# Shaping an antibody around a loop of a Paenibacillus DUF6916 protein

A protein surface that mixes greasy side chains with polar groups poses an awkward problem. A binder has to cover the first without stranding the second, because a polar group that loses its water needs a new hydrogen-bond partner. The site on this DUF6916 domain-containing protein from Paenibacillus is such a mixture, spread over loops and strands.

Target sequence: MTEVQAYKNAVNGKFQVLGVEPLLELELVNVEDRGVSGGYESFTLVFRGPQTPFIPQQTIVLRHADLEDEAMLVVPIGQDASGYKYEAVFNRLAQL

Starting antibody Fv: VH: QVHLQQSGAELMKPGASVKISCKATGYSITDAPMEWVKQRPGHGLEWLGEINAYLDITHYNEKFKGKATFTTDTSSNTAYMQLSSLTSEDSAVYYCSRTTFIGPMAYWGQGTSVTVSS VL: DIVMTQATPSIPVTPGESVSISCRSNKSLLDDDGDTNLYWFLQRPGQSPRLLIFRVSNRASGVPDRFSGSGSGTAFTLRISRVEAADVGIYFCLQRDGALFTFGAGTKLELK

The predicted pose of the binder on its target:
Amino acid sequence: MTEVQAYKNAVNGKFQVLGVEPLLELELVNVEDRGVSGGYESFTLVFRGPQTPFIPQQTIVLRHADLEDEAMLVVPIGQDASGYKYEAVFNRLAQL
Amino acid sequence: QVHLQQSGAELMKPGASVKISCKATGYSITDAPMEWVKQRPGHGLEWLGEINAYLDITHYNEKFKGKATFTTDTSSNTAYMQLSSLTSEDSAVYYCSRTTFIGPMAYWGQGTSVTVSS
Amino acid sequence: DIVMTQATPSIPVTPGESVSISCRSNKSLLDDDGDTNLYWFLQRPGQSPRLLIFRVSNRASGVPDRFSGSGSGTAFTLRISRVEAADVGIYFCLQRDGALFTFGAGTKLELK
Repeated sequence: MTEVQAYKNAVNGKFQVLGVEPLLELELVNVEDRGVSGGYESFTLVFRGPQTPFIPQQTIVLRHADLEDEAMLVVPIGQDASGYKYEAVFNRLAQL
Repeated sequence: QVHLQQSGAELMKPGASVKISCKATGYSITDAPMEWVKQRPGHGLEWLGEINAYLDITHYNEKFKGKATFTTDTSSNTAYMQLSSLTSEDSAVYYCSRTTFIGPMAYWGQGTSVTVSS
Repeated sequence: DIVMTQATPSIPVTPGESVSISCRSNKSLLDDDGDTNLYWFLQRPGQSPRLLIFRVSNRASGVPDRFSGSGSGTAFTLRISRVEAADVGIYFCLQRDGALFTFGAGTKLELK
């Protein structure tokens, strides 16, 4: 289980979408850390992807060089001149 | 199997409006933006714009702003393009096209011929 | 605004020849991610366009390896080795900048 701080350290890093050709990468642009409440850790990863392709809401496996591969439900939330924005929401039992 | 089926040929008078349909099968139109492309005889391909039905975002080529209007009906899995105030310049074949992970405009409809006569 | 130029409107060929088709932009197509959003399409007579090459040099599914793309920055080339009769048609380059697409005017490949 990847620590939220490891994601914070990976901001501006590229994550490869596995199982896709040609190579598709998303950039982690923000980590919205809401901390721990009621024993649950809550945070959101915000990714930017290219203008082509658009990724519909789905679970994808993301790889970063310094992290374990992780399956995430990504949800498109917008589009601007740099590409599409996506979010992946985590709500999980907190670790001590 | 992804397929894009367009409506049939249209013979129109100047000043009228026409609406072209593009019915998708094999995927949901909310899964990828739909591109619209114009081809006049003796002219190349011109991109008219795109509509993302999931985000409800539309982009028009500035040249065609006010001429073309894109809509979708997700219940019928169909995209539409309306052309207004038709002139002879609008006589062309019009395509709908879908982008995939491979690249843009990987699947194309068969084209819809619009002829504007006086 | 991006302008895509295919300077040669028509190229006559004999089957078995190799041919190169050029496409140039007025601005670099290298984006902030280090990708180049340049694509090639073939439209055979009476057919819809078909994607051949994506992101400069990658062949789409089912495209023979005698088609190859190359280039960078503002200058790009589609090469067809051992041209066949089925390769006749109009070849278009396409670029994407932000949300906007621009086609080149096309280069017609026709039998001599």

All structures and outcomes here are model predictions, and none has been measured. Numbering runs sequentially along each chain. Each candidate is built on, and compared with, the best design so far, called the template.

## 1. What does heavy-chain Pro33Leu/Tyr54Leu do?

Both original residues rest against target Phe54. The tyrosine also contacts target Pro76 and hydrogen-bonds to target Gln57.

Result: The pair is predicted to be severely damaging. No reliable binding pose emerges, so neither leucine's contacts can be read. Removing both rings around target Phe54 may be too disruptive.

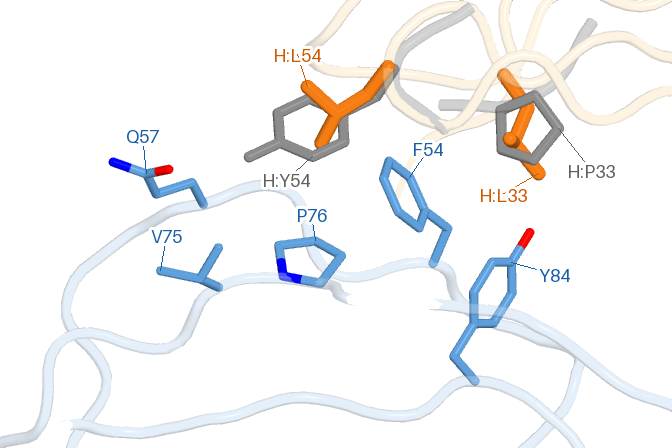
Heavy-chain Pro33Leu/Tyr54Leu near target Phe54, Gln57 and Pro76, with old side chains gray, new ones orange and target residues blue. These views use one predicted model apiece and draw its polar contacts as dashes; the text counts only contacts that most of the models share.

## 2. How does heavy-chain Asp31Gln/Leu55Ile fare?

Asp31 lies against target Pro56, while Leu55 covers target Phe54, Pro76, Ile77, Gly78 and Tyr84.

Result: This candidate underperforms in silico. Gln31 only grazes the target, and Ile55 loses target Phe54 and Ile77, although heavy-chain Ile57 picks up target Gly78. Isoleucine branches closer to the backbone than leucine and may fit this patch less well.

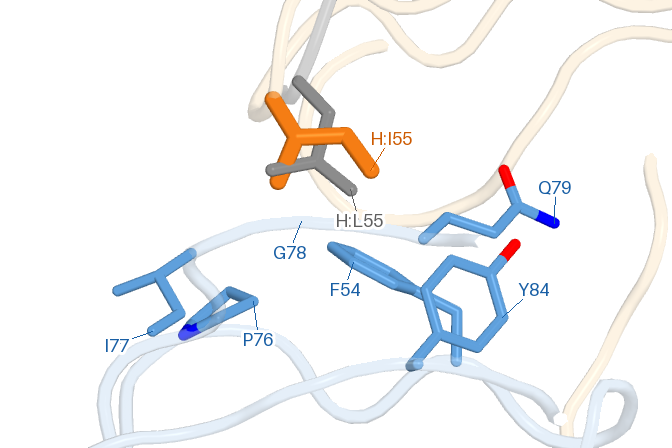
Heavy-chain Leu55Ile beside target Phe54, Pro76, Ile77 and Tyr84.

## 3. What about heavy-chain Asp31Phe/Pro33Arg?

These replacements enlarge the residues touching target Pro56 and Phe54, respectively.

Result: The candidate underperforms badly in silico, and the model cannot place it with confidence. As in candidate 1, losing Pro33 is a plausible cause, but both times another replacement accompanies it.

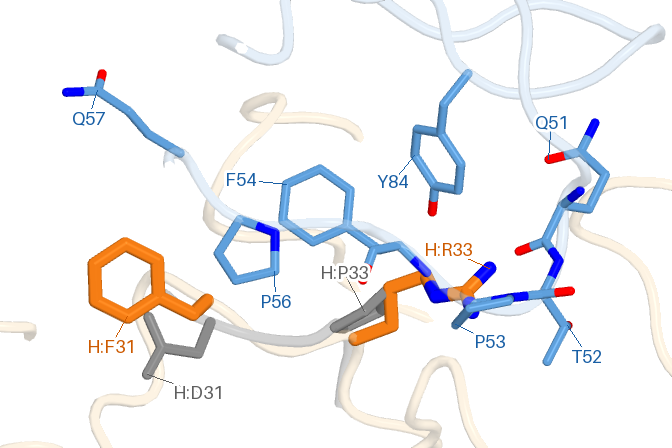
Heavy-chain Asp31Phe/Pro33Arg, laid onto the template's pose, near target Phe54 and Pro56.

## 4. What follows from heavy-chain Phe101Leu/light-chain Arg96Gly?

Phe101 contacts target Val20, Leu24 and Pro53. Arg96 lies along target Gln51, hydrogen-bonding to its backbone and to target Thr52.

Result: The combination is predicted to be damaging. Leu101 keeps target Val20 and Pro53, but Gly96 makes no lasting contact. The missing hydrogen bonds are the likelier cost.

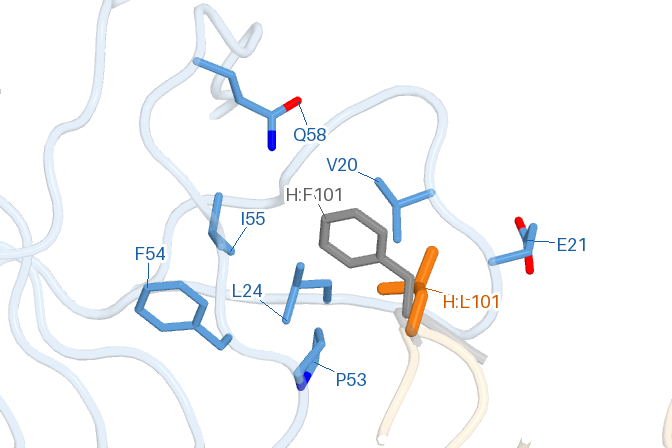
Heavy-chain Phe101Leu among target Val20, Leu24 and Pro53.

## 5. How does light-chain Phe54Tyr/Arg96Thr compare?

The framework phenylalanine sits against target Pro22, and Arg96 holds target Gln51 and Thr52.

Result: It underperforms the template in silico. The tyrosine still meets target Pro22, but Thr96 seems too short to reach its partners. Heavy-chain His59 also loses its hydrogen bond to target Gln79.

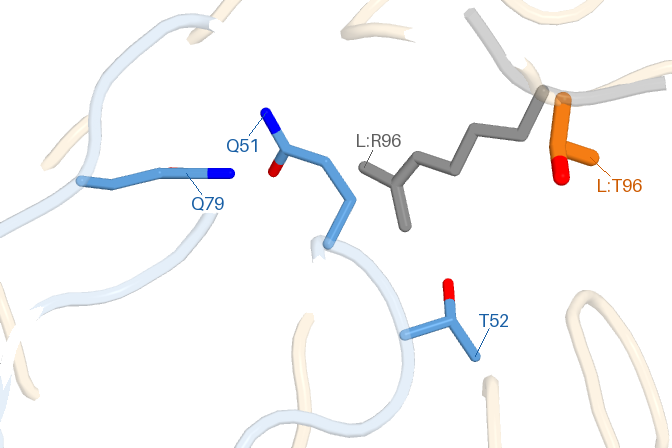
Light-chain Arg96Thr near target Gln51, Thr52 and Gln79.

## 6. What does light-chain Asn37Glu/Ala99Ile do?

Asn37 has no consistent target contact, and Ala99 just brushes target Gln51 and Gln79.

Result: The pair is predicted to be advantageous and becomes the template. Glu37 hydrogen-bonds to target Thr52, while Ile99 remains a light touch, now extending to target Asp80 and Ala81. Glutamate's extra reach may explain the gain, though neither replacement is tested alone.

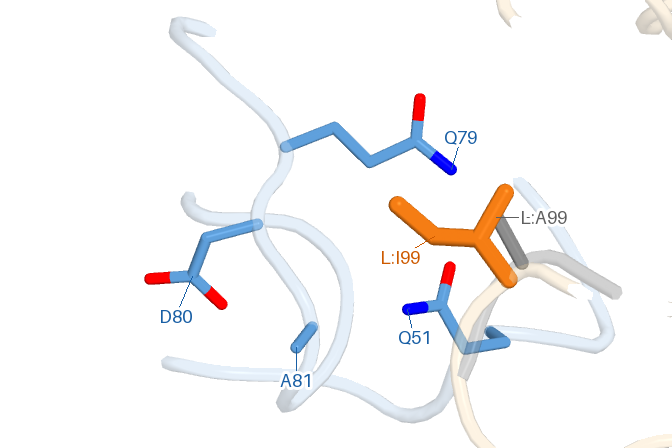
Light-chain Ala99Ile beside target Gln51, Gln79, Asp80 and Ala81.

## 7. What about heavy-chain Thr99Gln/light-chain Ala60Val?

In this template, Thr99 only skims target Thr52, and Ala60 has no stable contact.

Result: The candidate outperforms in silico, and both replacements carry forward. Gln99 lies against target Pro53 and Phe54 and hydrogen-bonds to the latter's backbone. Heavy-chain Phe101 gains target Pro56, and heavy-chain Pro104 gains target Thr52. Since Val60 stays out of contact, the likelier contributor is glutamine, which offers both packing surface and a polar tip.

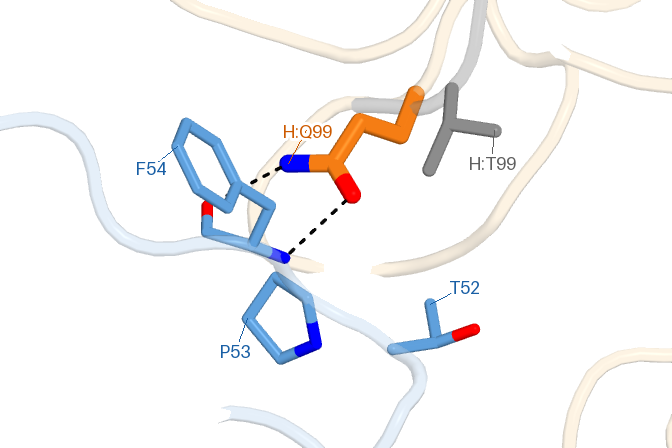
Heavy-chain Thr99Gln alongside target Thr52, Pro53 and Phe54.

## 8. How does light-chain Arg96Lys/Phe101Pro fare?

Arg96 bonds to target Gln51 and Thr52, while this chain's Phe101 grazes target Thr52.

Result: These replacements are predicted to be strongly damaging. Lys96 keeps only the bond to target Thr52, Pro101 loses touch, and heavy-chain Gln99 loses its packing. Charge alone apparently cannot replace arginine's broad hydrogen-bonding group, though proline may also distort the loop.

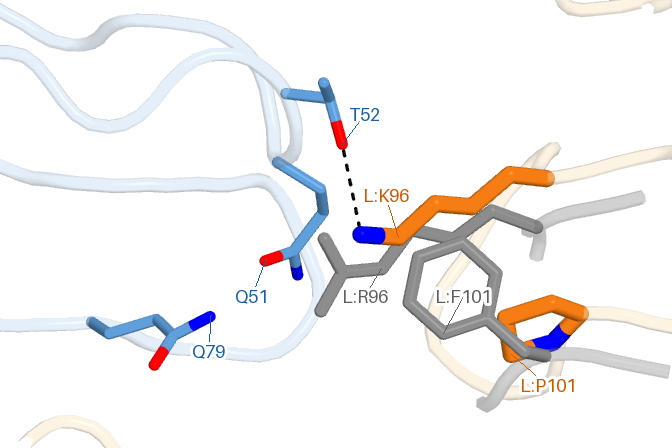
Light-chain Arg96Lys/Phe101Pro near target Gln51 and Thr52.

## 9. What follows from heavy-chain Asp31Phe/light-chain Arg55Met?

Asp31 touches target Pro56, and Arg55 now hydrogen-bonds to the backbone of target Thr52.

Result: The candidate falls far below the template in silico. Phe31 still meets target Pro56, but Met55 makes no steady contact. Heavy-chain Gln99, Phe101 and Pro104 each lose some packing, suggesting a wider shift that either replacement could cause.

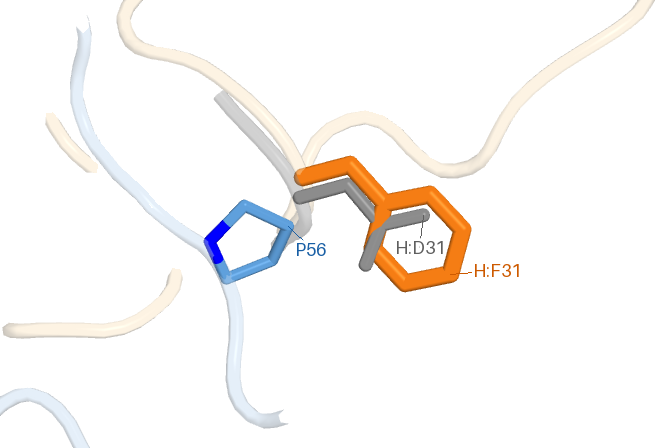
Heavy-chain Asp31Phe next to target Pro56.

## 10. What does light-chain Arg96Thr/Phe101Leu do?

This pair changes the arginine bonded to target Gln51 and Thr52, and the ring that brushes target Thr52.

Result: It is predicted to be highly damaging. Neither new residue holds a contact, and heavy-chain Gln99, Phe101 and Pro104 again lose packing. The light chain may help position the target loop for the heavy chain.

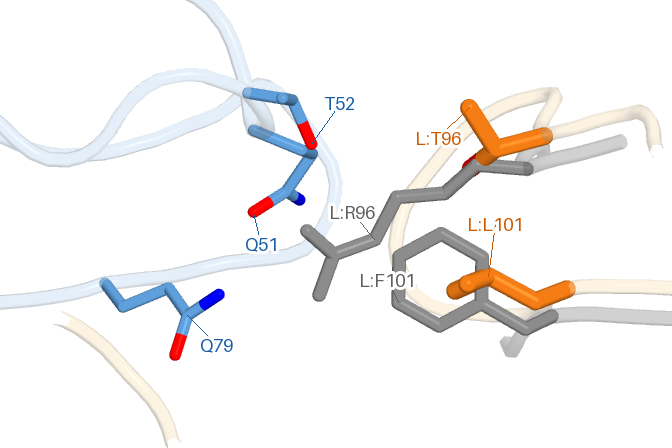
Light-chain Arg96Thr/Phe101Leu near target Gln51 and Thr52.

## 11. How does heavy-chain Ile102Leu/light-chain Arg96His compare?

Ile102 rests on target Pro22, and Arg96 engages target Gln51 and Thr52.

Result: The candidate underperforms by a wide margin in silico. Leu102 only skims target Glu21 and Pro22. His96 preserves the packing on target Gln51 and the bond to target Thr52, but misses the backbone bond. Light-chain Glu37 and Arg55 also release target Thr52, so the polar network probably suffers as a whole.

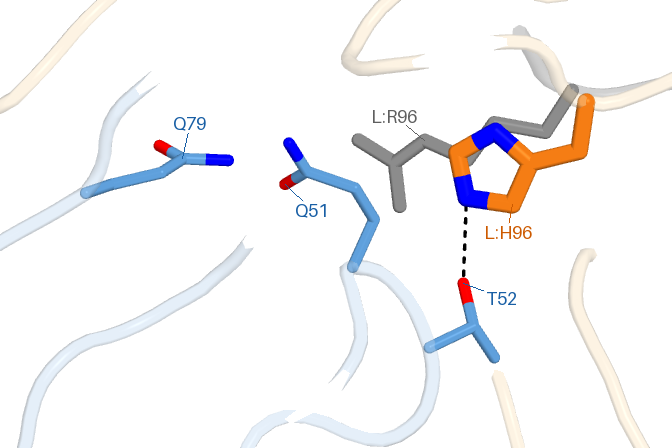
Light-chain Arg96His beside target Gln51 and Thr52.

## 12. What about heavy-chain Asn52Phe/light-chain Glu37Thr?

Asn52 sits against target Phe54, and Glu37 hydrogen-bonds to target Thr52.

Result: The pair is predicted to be severely damaging. Phe52 reaches target Phe54 and Tyr84, but heavy-chain Asp31 and Pro33 lose their packing, and heavy-chain Tyr54 loses its hydrogen bond. Thr37 makes no lasting contact. The ring may crowd its neighbours, and new bonds to target Gln51 elsewhere do not compensate.

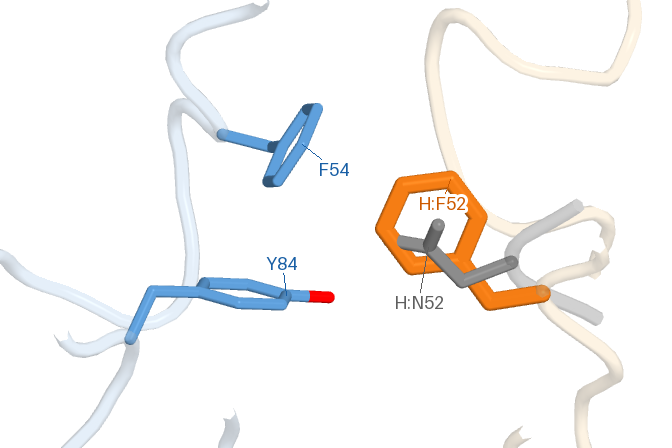
Heavy-chain Asn52Phe against target Phe54 and Tyr84.

## 13. How does light-chain Asp33Phe/Arg55Leu fare?

Asp33 forms a salt bridge with target Lys14 but lies near the like-charged target Glu27. Arg55 bonds to the backbone of target Thr52.

Result: The pair is predicted to be tolerated, about level with the template, which stays. Phe33 spreads over target Lys14, Glu25, Leu26, Arg48, Gly49 and Pro50, and Leu55 meets target Pro22. Light-chain Asp32 gains a salt bridge to target Arg48. These additions, plus relief from repulsion, may offset the lost polar contacts.

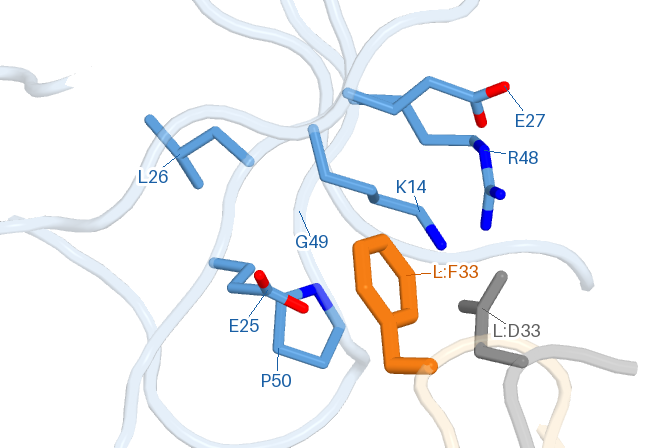
Light-chain Asp33Phe near target Lys14, Glu27, Arg48 and Pro50.

## 14. What follows from heavy-chain Tyr54Arg/light-chain Tyr39Arg?

Tyr54 contacts target Phe54 and Pro76 and bonds to target Gln57. Tyr39 lightly touches target Thr52.

Result: This candidate underperforms heavily in silico. Arg54 retains only target Phe54, and Arg39 finds no stable partner. Light-chain Glu37 and Asp33 lose their hydrogen bond and salt bridge. Flexible, charged side chains seem poor substitutes for these rings.

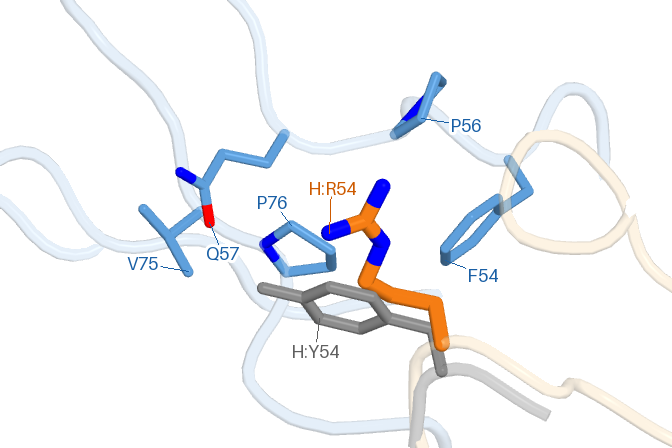
Heavy-chain Tyr54Arg near target Phe54, Gln57 and Pro76.

## 15. What does heavy-chain Leu55Val/light-chain Arg55Asn do?

The leucine spans the patch from target Phe54 to Tyr84, and the arginine bonds to target Thr52's backbone.

Result: The combination is predicted to be strongly damaging. Val55 loses both target aromatics and Asn55 loses contact, despite gains at heavy-chain Asn52 and Ile57. Like isoleucine earlier, valine misses target Phe54, suggesting that leucine's shape matters.

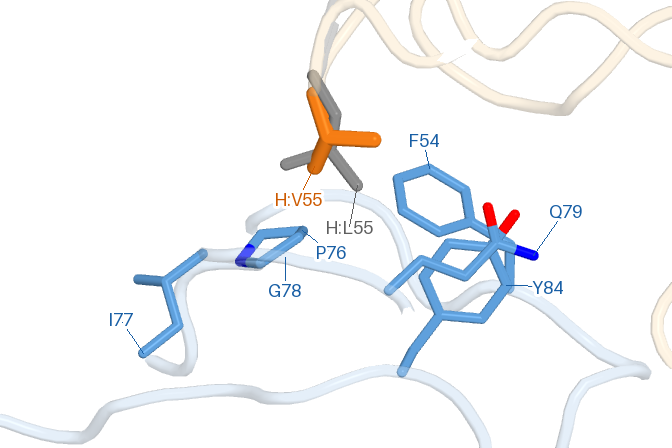
Heavy-chain Leu55Val beside target Phe54, Pro76, Gly78 and Tyr84.

## 16. How does heavy-chain Asp31Trp/Tyr54Ser compare?

Asp31 meets target Pro56, while Tyr54 engages target Phe54, Gln57 and Pro76.

Result: It underperforms in silico. Trp31 keeps target Pro56, but Ser54 keeps only target Phe54. Serine supplies a hydroxyl without the ring that positions it, which probably explains the lost bond to target Gln57.

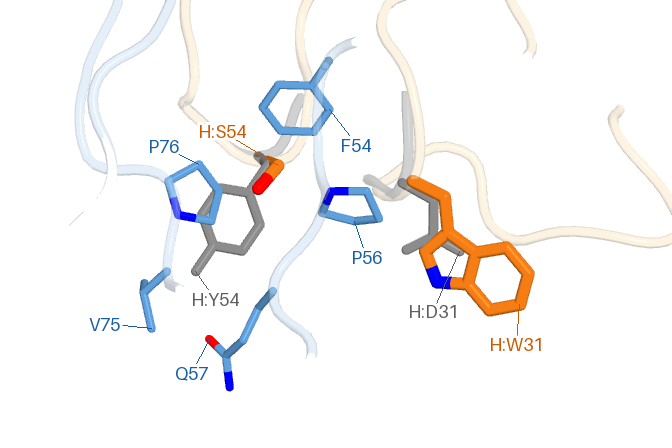
Heavy-chain Asp31Trp/Tyr54Ser near target Phe54, Pro56 and Gln57.

## 17. What about heavy-chain Phe101Leu/light-chain Gly98Ser?

Phe101 now covers target Val20, Pro53, Ile55 and Pro56. Gly98 grazes target Gln51 and Ala81.

Result: The pair is predicted to be tolerated, with no clear change, so the template stands. Leu101 retains target Val20 and Pro53, and Ser98 hydrogen-bonds to target Ala81's backbone. Either leucine suffices or the new bond compensates. This also points toward Arg96Gly as the main cost in candidate 4.

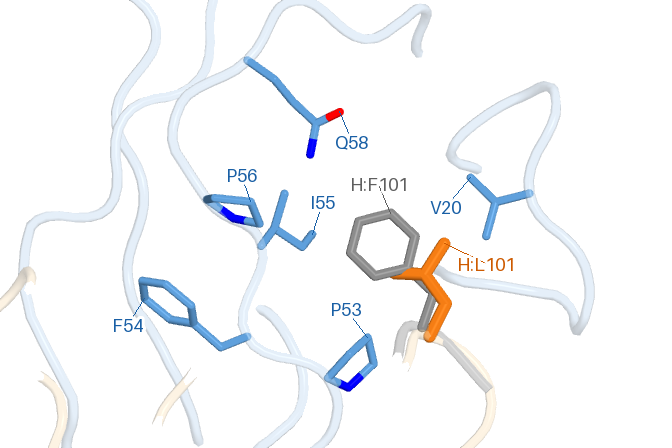
Heavy-chain Phe101Leu among target Val20, Pro53, Ile55 and Pro56.

## 18. How does heavy-chain Pro104Tyr/light-chain Arg96Gly fare?

Pro104 rests on target Thr52, and Arg96 bonds to both target Gln51 and Thr52.

Result: These replacements are predicted to be very damaging. Tyr104 still touches target Thr52, but Gly96 holds nothing, and heavy-chain Gln99 and Phe101 lose packing. Losing the arginine is again the likely cause, though tyrosine's bulk may contribute.

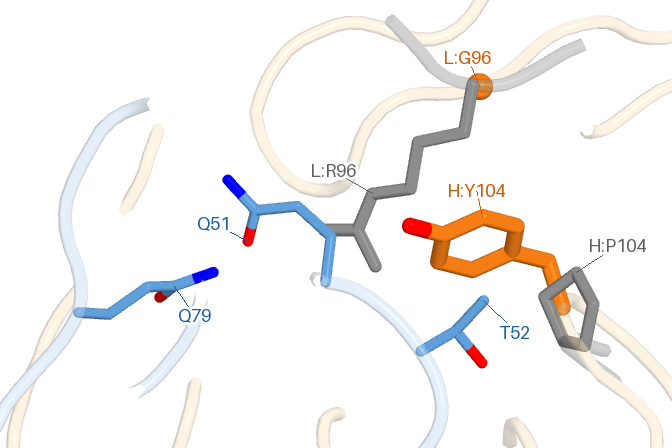
Heavy-chain Pro104Tyr/light-chain Arg96Gly near target Gln51 and Thr52.

## What this target wants from a binder

Candidate 7 is the best design, combining heavy-chain Thr99Gln with light-chain Asn37Glu/Ala60Val/Ala99Ile. It far outperforms the start in silico, with a confidently predicted interface.

Final sequence: VH: QVHLQQSGAELMKPGASVKISCKATGYSITDAPMEWVKQRPGHGLEWLGEINAYLDITHYNEKFKGKATFTTDTSSNTAYMQLSSLTSEDSAVYYCSRQTFIGPMAYWGQGTSVTVSS VL: DIVMTQATPSIPVTPGESVSISCRSNKSLLDDDGDTELYWFLQRPGQSPRLLIFRVSNRVSGVPDRFSGSGSGTAFTLRISRVEAADVGIYFCLQRDGILFTFGAGTKLELK

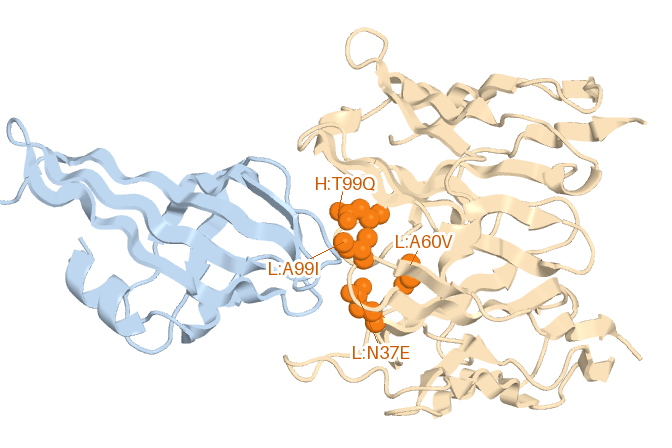
The final complex, with the target pale blue, the binder pale orange and side chains that differ from the start as orange spheres.

The predictions favor long polar side chains along the target loop from Gln51 to Phe54: light-chain Arg96 and Glu37, and heavy-chain Gln99. Every candidate that replaces Arg96 underperforms, and none reproduces its bond to target Gln51's backbone.

Around target Phe54 and Pro76, they favor the heavy chain's compact Pro33 and Asn52, aromatic Tyr54 and aliphatic Leu55. Heavy-chain position 101 suits a hydrophobic residue against target Val20 and Pro53. Light-chain positions 33 and 55 look more negotiable, accepting phenylalanine and leucine together.

Because all replacements come in pairs, individual blame remains an inference. Still, the predictions argue against shortening the side chains that reach target Gln51 and Thr52, adding bulk at heavy-chain positions 31, 33 or 52, and swapping heavy-chain Leu55 for isoleucine or valine.